Computed edits to a minibinder against an imm11 family protein from Corallococcus

The binder covers a largely greasy patch of the target: an exposed strand rich in leucine and valine, with loops on either side that add polar groups and open backbone. The target is an imm11 family protein from Corallococcus, possibly one domain of it. Every structure and every verdict below comes from computed prediction, not from a measurement at the bench.

Target sequence: MNAPYPMSPQWPDRRALYDFQSNTLSLLIISRRCRDVLESGHHANIEFLPVTLLDHRGKVASPSYFIANIQGAVDCMDLERSIFRPEPLKPSTFASCSRLVLRDDRIPEDVELFRLSNGPTTYILKQSLKERLEAAGIQGAAFIPEHEYNSALY
Starting minibinder: MSKSNSYYGKKKFKFDGIDYEALVLYNRKKETLELELKTKDGYTQKFEFSKEYEEGDLVLMFDVKGDFLTLFIRYKKRAILMTIKLKEVKN

Structure prediction before any mutation:
């Protein structure tokens, strides 16, 4: 089975350039080489916007990064087996989720990276993509087993 | 001298018990785009961006989470992103 893995941002002490760049806007910011790995598989649901990264002083750190804009979302959260608090003003999404259970039968087989409809800032990747990213040495994000996912920790 | 600066966005937040105001503006005197972090006690921290950004239409997003602020600016066909770590204010 090609297991799903929620993605968790990493916040290292140094401002070194990572292939996934953490940010407070819930954007998926990636290096060119991370983009190349994504493009080696199915990515029809992803649009890429070029972005220049600045360092903490406002100087250019890299002109060669991208926003990976994930189109749409997948409705695959098992609401009965997951442990979560609904968002008060939008109860179809969660305010927090301490245990995530996904329904494999609701995940398209041809999608390797997607947003969770009930957690629209939660990015999930399939094990096959996770393995290709790891083999390429891609750094800057952690890939969490779904049963270990806790939105309050990230 | 310039009449007034152009303002693109403002966000108030609390960090380490101190109230801050983050402000993105175009400084017409310096002809630069700036991010300003201010407190009511007069402390400020400024970031000036490249002169390539002229006064005009900008797409701006910024937010604070924990110790960090991320700023995204798109102008014409160029987009930039910057994340800074917030610093404690010392008196």
């Amino acid at each position: 089975m090609n297991a799903p893995y929620p993605m968790s941002p990493q916040w290292p002490d140094r401002r070194a350039l990572y292939d996934f760049q953490s940010n407070t806007l819930s954007l998926l910011i990636i290096s060119r080489r991370c983009r190349d790995v994504l493009e080696s598989g199915h990515h029809a649901n992803i649009e890429f916007l070029p972005v220049t990264l600045l360092d903490h002083r406002g100087k250019v750190a890299s002109p060669s990064y991208f926003i990976a804009n994930i189109q749409g979302a997948v409705d695959c959260m098992d609401l009965e087996r997951s442990i979560f608090r609904p968002e008060p003003l939008k109860p179809s999404t969660f305010a927090s989720c301490s245990r995530l259970v996904l329904r494999d039968d609701r995940i398209p087989e041809d999608v390797e990276l997607f947003r969770l409809s009930n957690g629209p800032t939660t990015y999930i990747l399939k094990q096959s993509l996770k393995e290709r990213l790891e083999a390429a040495g891609i750094q800057g994000a952690a890939f969490i087993p779904e049963h270990e996912y806790n939105s309050a920790l990230y | 001298m310039s009449k007034s600066n152009s303002y693109y966005g403002k966000k108030k937040f609390k960090f380490d018990g101190i109230d801050y105001e983050a402000l993105v503006l175009y400084n017409r005197k310096k002809e630069t785009l700036e991010l300003e972090l201010k407190t009511k006690d007069g402390y400020t921290q400024k970031f000036e961006f490249s002169k390539e950004y002229e006064e005009g239409d900008l797409v701006l997003m910024f937010d604070v989470k924990g110790d960090f602020l991320t700023l995204f600016i798109r102008y014409k066909k160029r987009a930039i992103l910057m994340t800074i770590k917030l610093k404690e204010v010392k008196n």

The central target strand runs from Glu47 to Leu54, flanked by the loop residues Asn23 to Leu27 and Asp55 to Gly58. In the starting model, binder strand 8 paired with it: Ala79 and Leu81 formed backbone hydrogen bonds with target Thr52, and Leu81 also with Leu54. Binder strands 6 and 7 covered Thr24, Leu25 and Ile67. This design was the first reference.

1. The first mutant was p.Ala79Gly + p.Ile80Val, both in strand 8. Ala79 packed on target Val51 and paired with Thr52, while Ile80 packed on Thr52 and Leu54. The mutant was far inferior by the score, and the reference stayed. No trustworthy placement was predicted, so new contacts cannot be read. Both edits trimmed nonpolar bulk facing a nonpolar strand, which may have contributed.

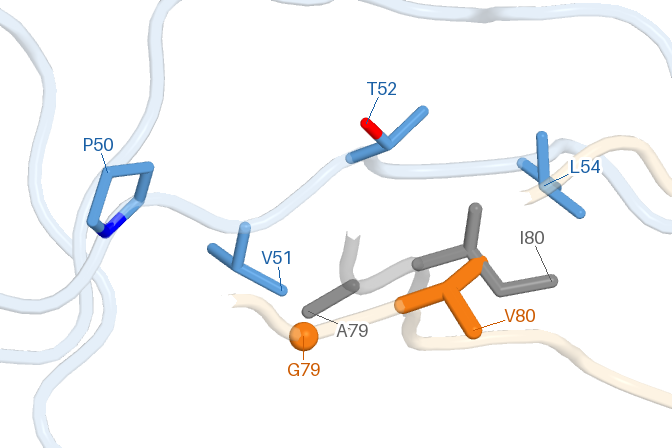
Close-up of p.Ala79Gly + p.Ile80Val near target Pro50, Val51, Thr52 and Leu54, with the old side chains gray, the new ones orange and the target's residues blue. Only one of the repeated predictions is pictured each time, with dashes for its possible hydrogen bonds; only those that persist from model to model count as bonds in the text.

2. Next came p.Phe72Val + p.Leu81Tyr. Phe72, in strand 7, packed on target Ile67; Leu81, in strand 8, packed on Ile29 and Leu53 as well as pairing through its backbone. Predicted affinity fell, and the reference was kept. The binder shifted. Val72 touched Leu25 instead of Ile67, whereas Tyr81 kept its old contacts and added Asn23. Valine's smaller side chain probably covers less of the greasy surface than phenylalanine's, though the two edits were not separated.

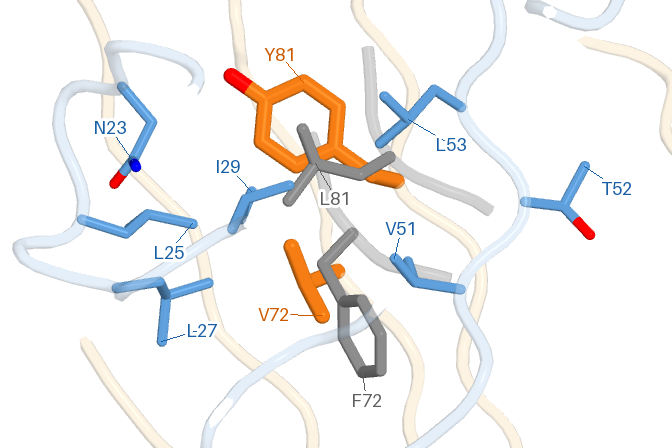
Close-up of p.Phe72Val + p.Leu81Tyr, with target Asn23, Leu25, Leu27, Ile29, Val51, Thr52 and Leu53.

3. In p.Lys65His + p.Arg74Ile, the first edit was in strand 6, where Lys65 packed on target Thr24, and the second in strand 7, where Arg74 only grazed Leu49. The pair was predicted to be severely damaging and was not carried forward. Again the model settled on no reliable placement. Both edits gave up long, positively charged side chains; that may have mattered, although neither formed a salt bridge in the reference.

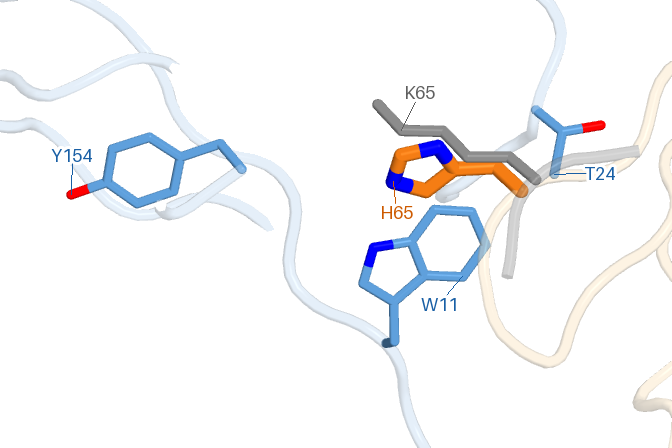
Close-up of p.Lys65His, with target Trp11, Thr24 and Tyr154.

4. The mutant p.Phe68Tyr + p.Met82Glu changed two nonpolar contacts: Phe68 in strand 7 packed on target Trp11, and Met82 in strand 8 on Leu54. It was predicted to bind far more weakly, so the reference stood. The binder took up a different position, with Tyr68 against Pro6 and Leu54 and Glu82 without a stable partner. A negative charge is a poor substitute for a greasy side chain beside leucine, a likely part of the problem.

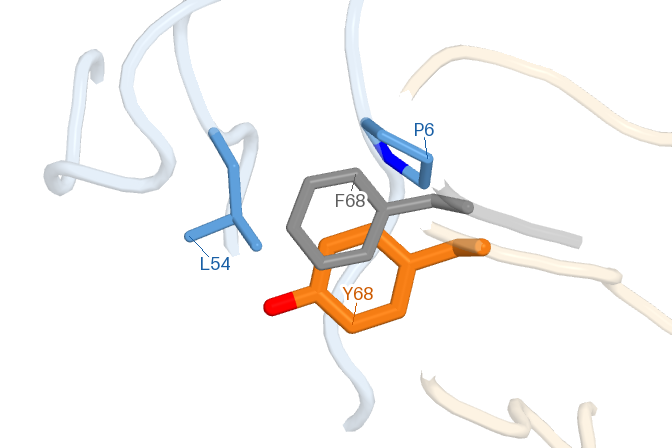
Close-up of p.Phe68Tyr, with the old binder laid onto the new pose and target Pro6 and Leu54 shown.

5. The edits p.Glu48Tyr + p.Leu81Met paired a marginal site with a central one. Glu48, in strand 4, came only loosely near target Gly58; Leu81 packed on Ile29 and Leu53 and held its backbone pairing. The mutant was inferior by the score and was set aside. Yet Tyr48 sat much as Glu48 had, Met81 kept every contact and added Asn23, and Phe72 gained Leu27. The contacts do not explain the loss.

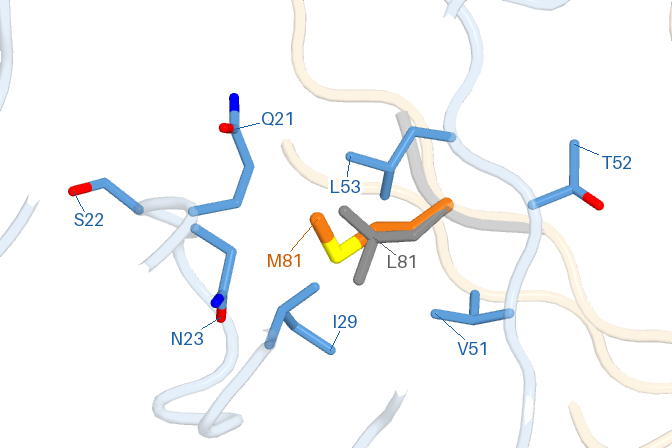
Close-up of p.Leu81Met, with target Gln21, Ser22, Asn23, Ile29, Val51, Thr52 and Leu53.

6. Then p.Lys65Tyr + p.Thr70Ala was tried. Lys65 packed on target Thr24. Thr70, in strand 7, touched Asn23, Thr24 and Leu25 and hydrogen-bonded to Thr24 through both its backbone and its side chain. Predicted affinity fell sharply, leaving the reference unchanged. No dependable placement emerged. Alanine has no hydroxyl, so the side-chain hydrogen bonds could not have survived, a plausible contributor alongside the loss of Lys65.

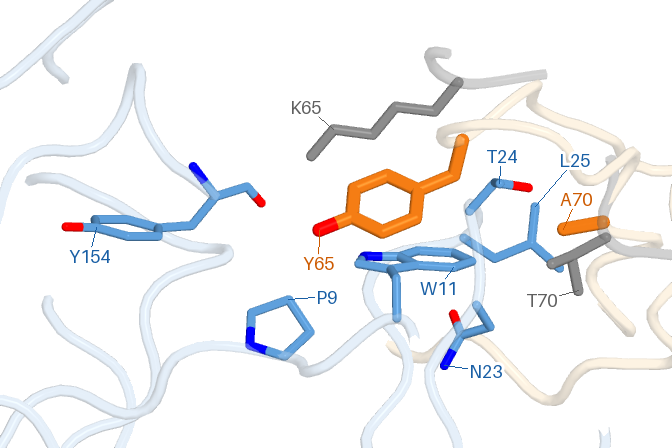
Close-up of p.Lys65Tyr + p.Thr70Ala, laid onto the earlier design's pose, with target Pro9, Trp11, Asn23, Thr24, Leu25 and Tyr154.

7. For p.Met61Phe + p.Lys85Gln, the first site lay in strand 6, where Met61 packed on target Leu25 and Leu27; Lys85, in strand 8, had no stable contact. The change was predicted to be tolerated, with essentially no difference, and the reference was retained. Phe61 kept both leucines, as might be expected when one large nonpolar side chain replaces another. The binder shifted, however: Lys11 now hydrogen-bonded to the backbone of Asp55 and His56, and Phe68 exchanged Trp11 for His56, while Phe49 lost Leu54 and Asp63 lost its backbone hydrogen bond to Thr24.

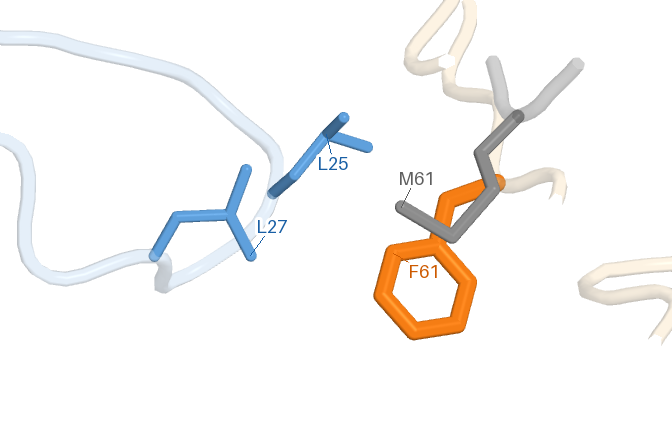
Close-up of p.Met61Phe, with target Leu25 and Leu27.

8. The mutant p.Glu48Asp + p.Phe62Trp altered two peripheral residues: Glu48 near target Gly58, and Phe62, in strand 6, near Leu25. It was superior by the score and became the new reference, so Asp48 and Trp62 were carried forward. Both new side chains remained at the margin, and Met61 even lost its packing on Leu25. Nothing in the contacts accounts for the gain, nor can it be assigned to one edit.

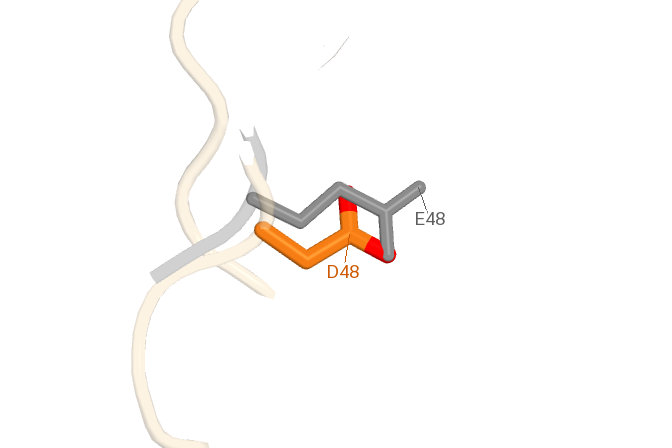
Close-up of p.Glu48Asp, where no target residue lies close enough to be drawn.

9. Onto that reference went p.Thr44Val + p.Arg78Lys, in strands 4 and 8. Neither old residue had a stable target contact. The mutant scored level with the reference, which was not replaced. Val44 and Lys78 also stayed clear of the target, which fits the neutral outcome; the second edit preserved the positive charge as well.

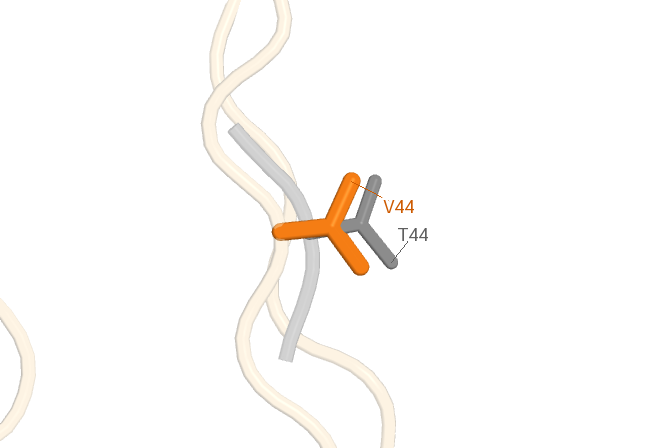
Close-up of p.Thr44Val, where no target residue lies close enough to be drawn.

10. With p.Phe68Leu + p.Thr83Asp, the run returned to Phe68, still packed on target Trp11, and to Thr83 in strand 8, which lay loosely near Trp11, Ser22, Asn23 and His56. The combination was predicted to be highly damaging, and the reference held. The model offered no believable placement. Leucine is nonpolar but lacks an aromatic ring, a possible reason for the loss, though the new charge at Asp83 may be equally to blame.

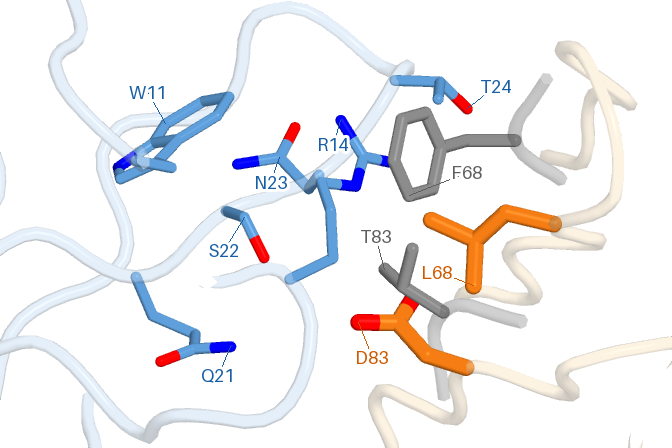
Close-up of p.Phe68Leu + p.Thr83Asp, with target Trp11, Arg14, Gln21, Ser22, Asn23 and Thr24.

11. In p.Lys11Gln + p.Gln45Glu, neither Lys11, in strand 1, nor Gln45, in strand 4, had a stable target contact beforehand. The mutant was predicted to bind more tightly and replaced the reference, carrying Gln11 and Glu45 forward. The binder shifted: Gln11 packed on Leu54 and hydrogen-bonded to the backbone of Asp55, while Glu45 stayed free of the target. Met61 regained Leu25, and Asp63 now reached Thr24 with its side chain. Phe47 and Phe49 let go of Arg57 and Leu54. Glutamine's uncharged, polar side chain may suit the exposed backbone here, though Glu45 cannot be excluded as a contributor.

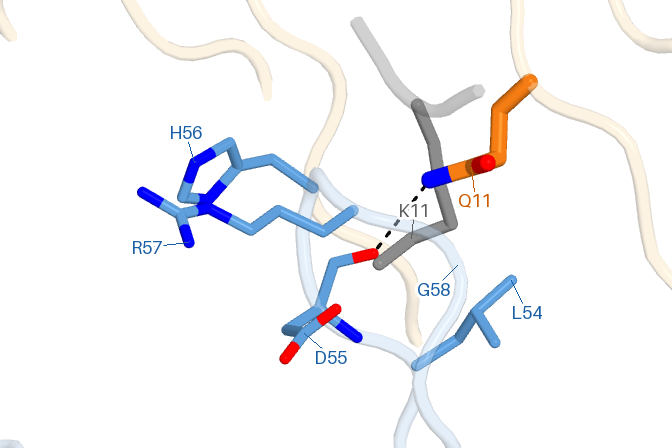
Close-up of p.Lys11Gln, with the old binder laid onto the new pose and target Leu54, Asp55, His56, Arg57 and Gly58 shown.

12. The next mutant, p.Gln11Val + p.Phe68Leu, tested that new contact with Asp55 along with Phe68, which in this reference packed on target His56. Predicted affinity dropped steeply, and the reference was kept. Val11 merely skimmed Gly58, Leu68 found no stable partner, and Thr83 lost Asp55. Valine's side chain cannot hydrogen-bond, so the link to Asp55 was necessarily lost, a likely part of the cost.

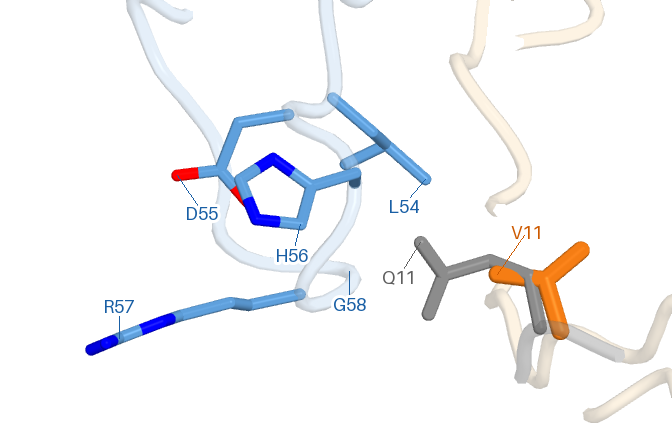
Close-up of p.Gln11Val, with target Leu54, Asp55, His56, Arg57 and Gly58.

13. Two charges were introduced by p.Phe68Lys + p.Ala79Glu. Phe68 packed on target His56; Ala79 packed on Val51 and paired through its backbone with Pro50 and Thr52. The mutant was far inferior by the score and was dropped. No placement could be trusted. Putting charged side chains where nonpolar ones had packed is a probable cause, but the edits were not tested apart.

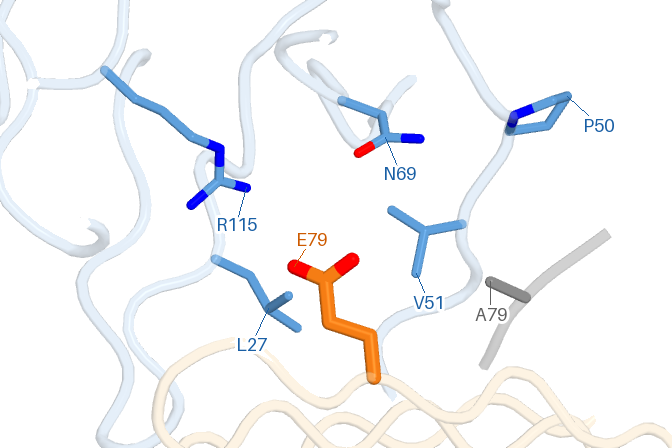
Close-up of p.Ala79Glu, laid onto the earlier design's pose, with target Leu27, Pro50, Val51, Asn69 and Arg115.

14. In p.Phe72Val + p.Ala79Pro, Phe72 packed on target Leu25, Leu27 and Ile67, and Ala79 held the same backbone pairing as before. The outcome was predicted to be strongly damaging, and the reference survived. Val72 kept only Leu25. Pro79 touched more residues, Leu49, Pro50, Val51 and Ile67, but retained only the Thr52 hydrogen bond. Elsewhere Gln11 left Leu54 for Gly58, and Asp63 lost its hydrogen bond to Thr24. Proline's backbone can form fewer hydrogen bonds, which fits the weakened pairing.

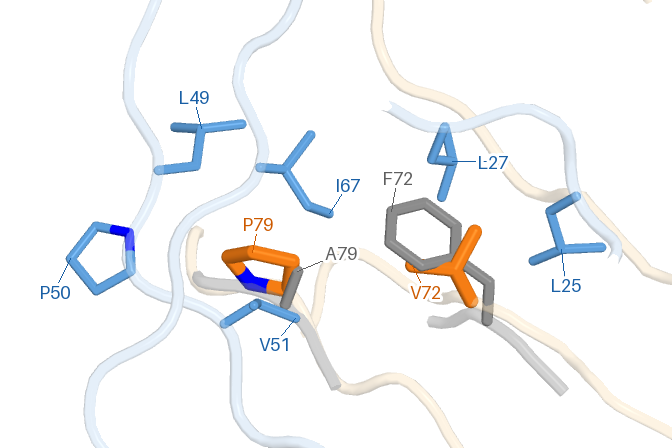
Close-up of p.Phe72Val + p.Ala79Pro, with target Leu25, Leu27, Leu49, Pro50, Val51 and Ile67.

15. Finally, p.Met61Val + p.Ile80Leu exchanged nonpolar residues for other nonpolar ones. Met61 packed on target Leu25, and Ile80 on Thr52 and Leu54. The mutant was predicted to bind more weakly, so the reference remained. Val61 kept Leu25, but Leu80 lost Leu54, and Lys65 lost Thr24. Since leucine is as greasy as isoleucine, side-chain shape may be what mattered at position 80.

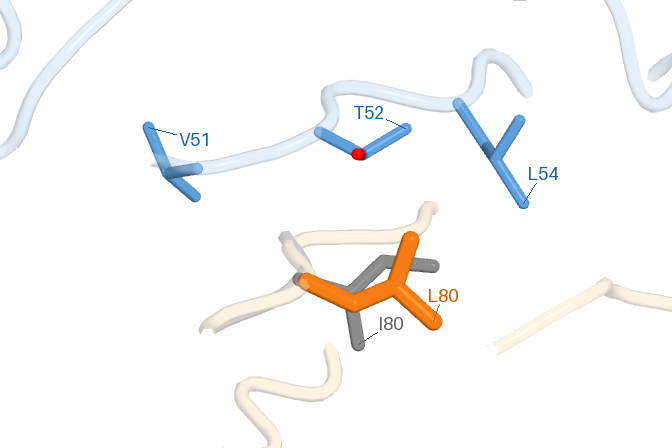
Close-up of p.Ile80Leu, with target Val51, Thr52 and Leu54.

The best design was therefore the reference set by p.Lys11Gln + p.Gln45Glu, which also carried p.Glu48Asp + p.Phe62Trp. It was far superior to the starting design by the score, with a confidently predicted interface.

Final sequence: MSKSNSYYGKQKFKFDGIDYEALVLYNRKKETLELELKTKDGYTEKFDFSKEYEEGDLVLMWDVKGDFLTLFIRYKKRAILMTIKLKEVKN

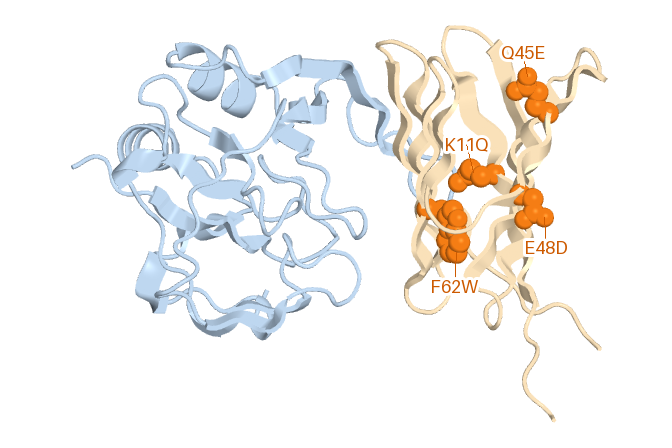
The whole final complex, with the target pale blue, the binder pale orange and the side chains that differ from the start as orange spheres.

What the predictions favor is a binder strand paired with target residues Pro50 to His56, backed by nonpolar side chains. Position 79 is best left as alanine: glycine, glutamate and proline all appeared in far weaker mutants, always with a second edit. Isoleucine at 80 and leucine at 81 also outlasted their replacements, though never in isolation. Position 72 favors a large aromatic to span Leu25, Leu27 and Ile67; valine lost part of that cover twice. Position 68 favors phenylalanine, since tyrosine, leucine and lysine all came with large predicted losses, again in pairs. Position 61 needs a nonpolar side chain, and phenylalanine did about as well as methionine.

Around the rim, polar groups have a place. Glutamine at 11 is favored for reaching the Asp55 backbone, while Lys65 and Thr70 are best kept near Thr24. In the final model Lys77 also forms a salt bridge with Glu47, a contact no edit tested. The main things to avoid are charge facing the leucine-rich strand, lost bulk over Leu25 and Ile67, and disruption of the backbone pairing.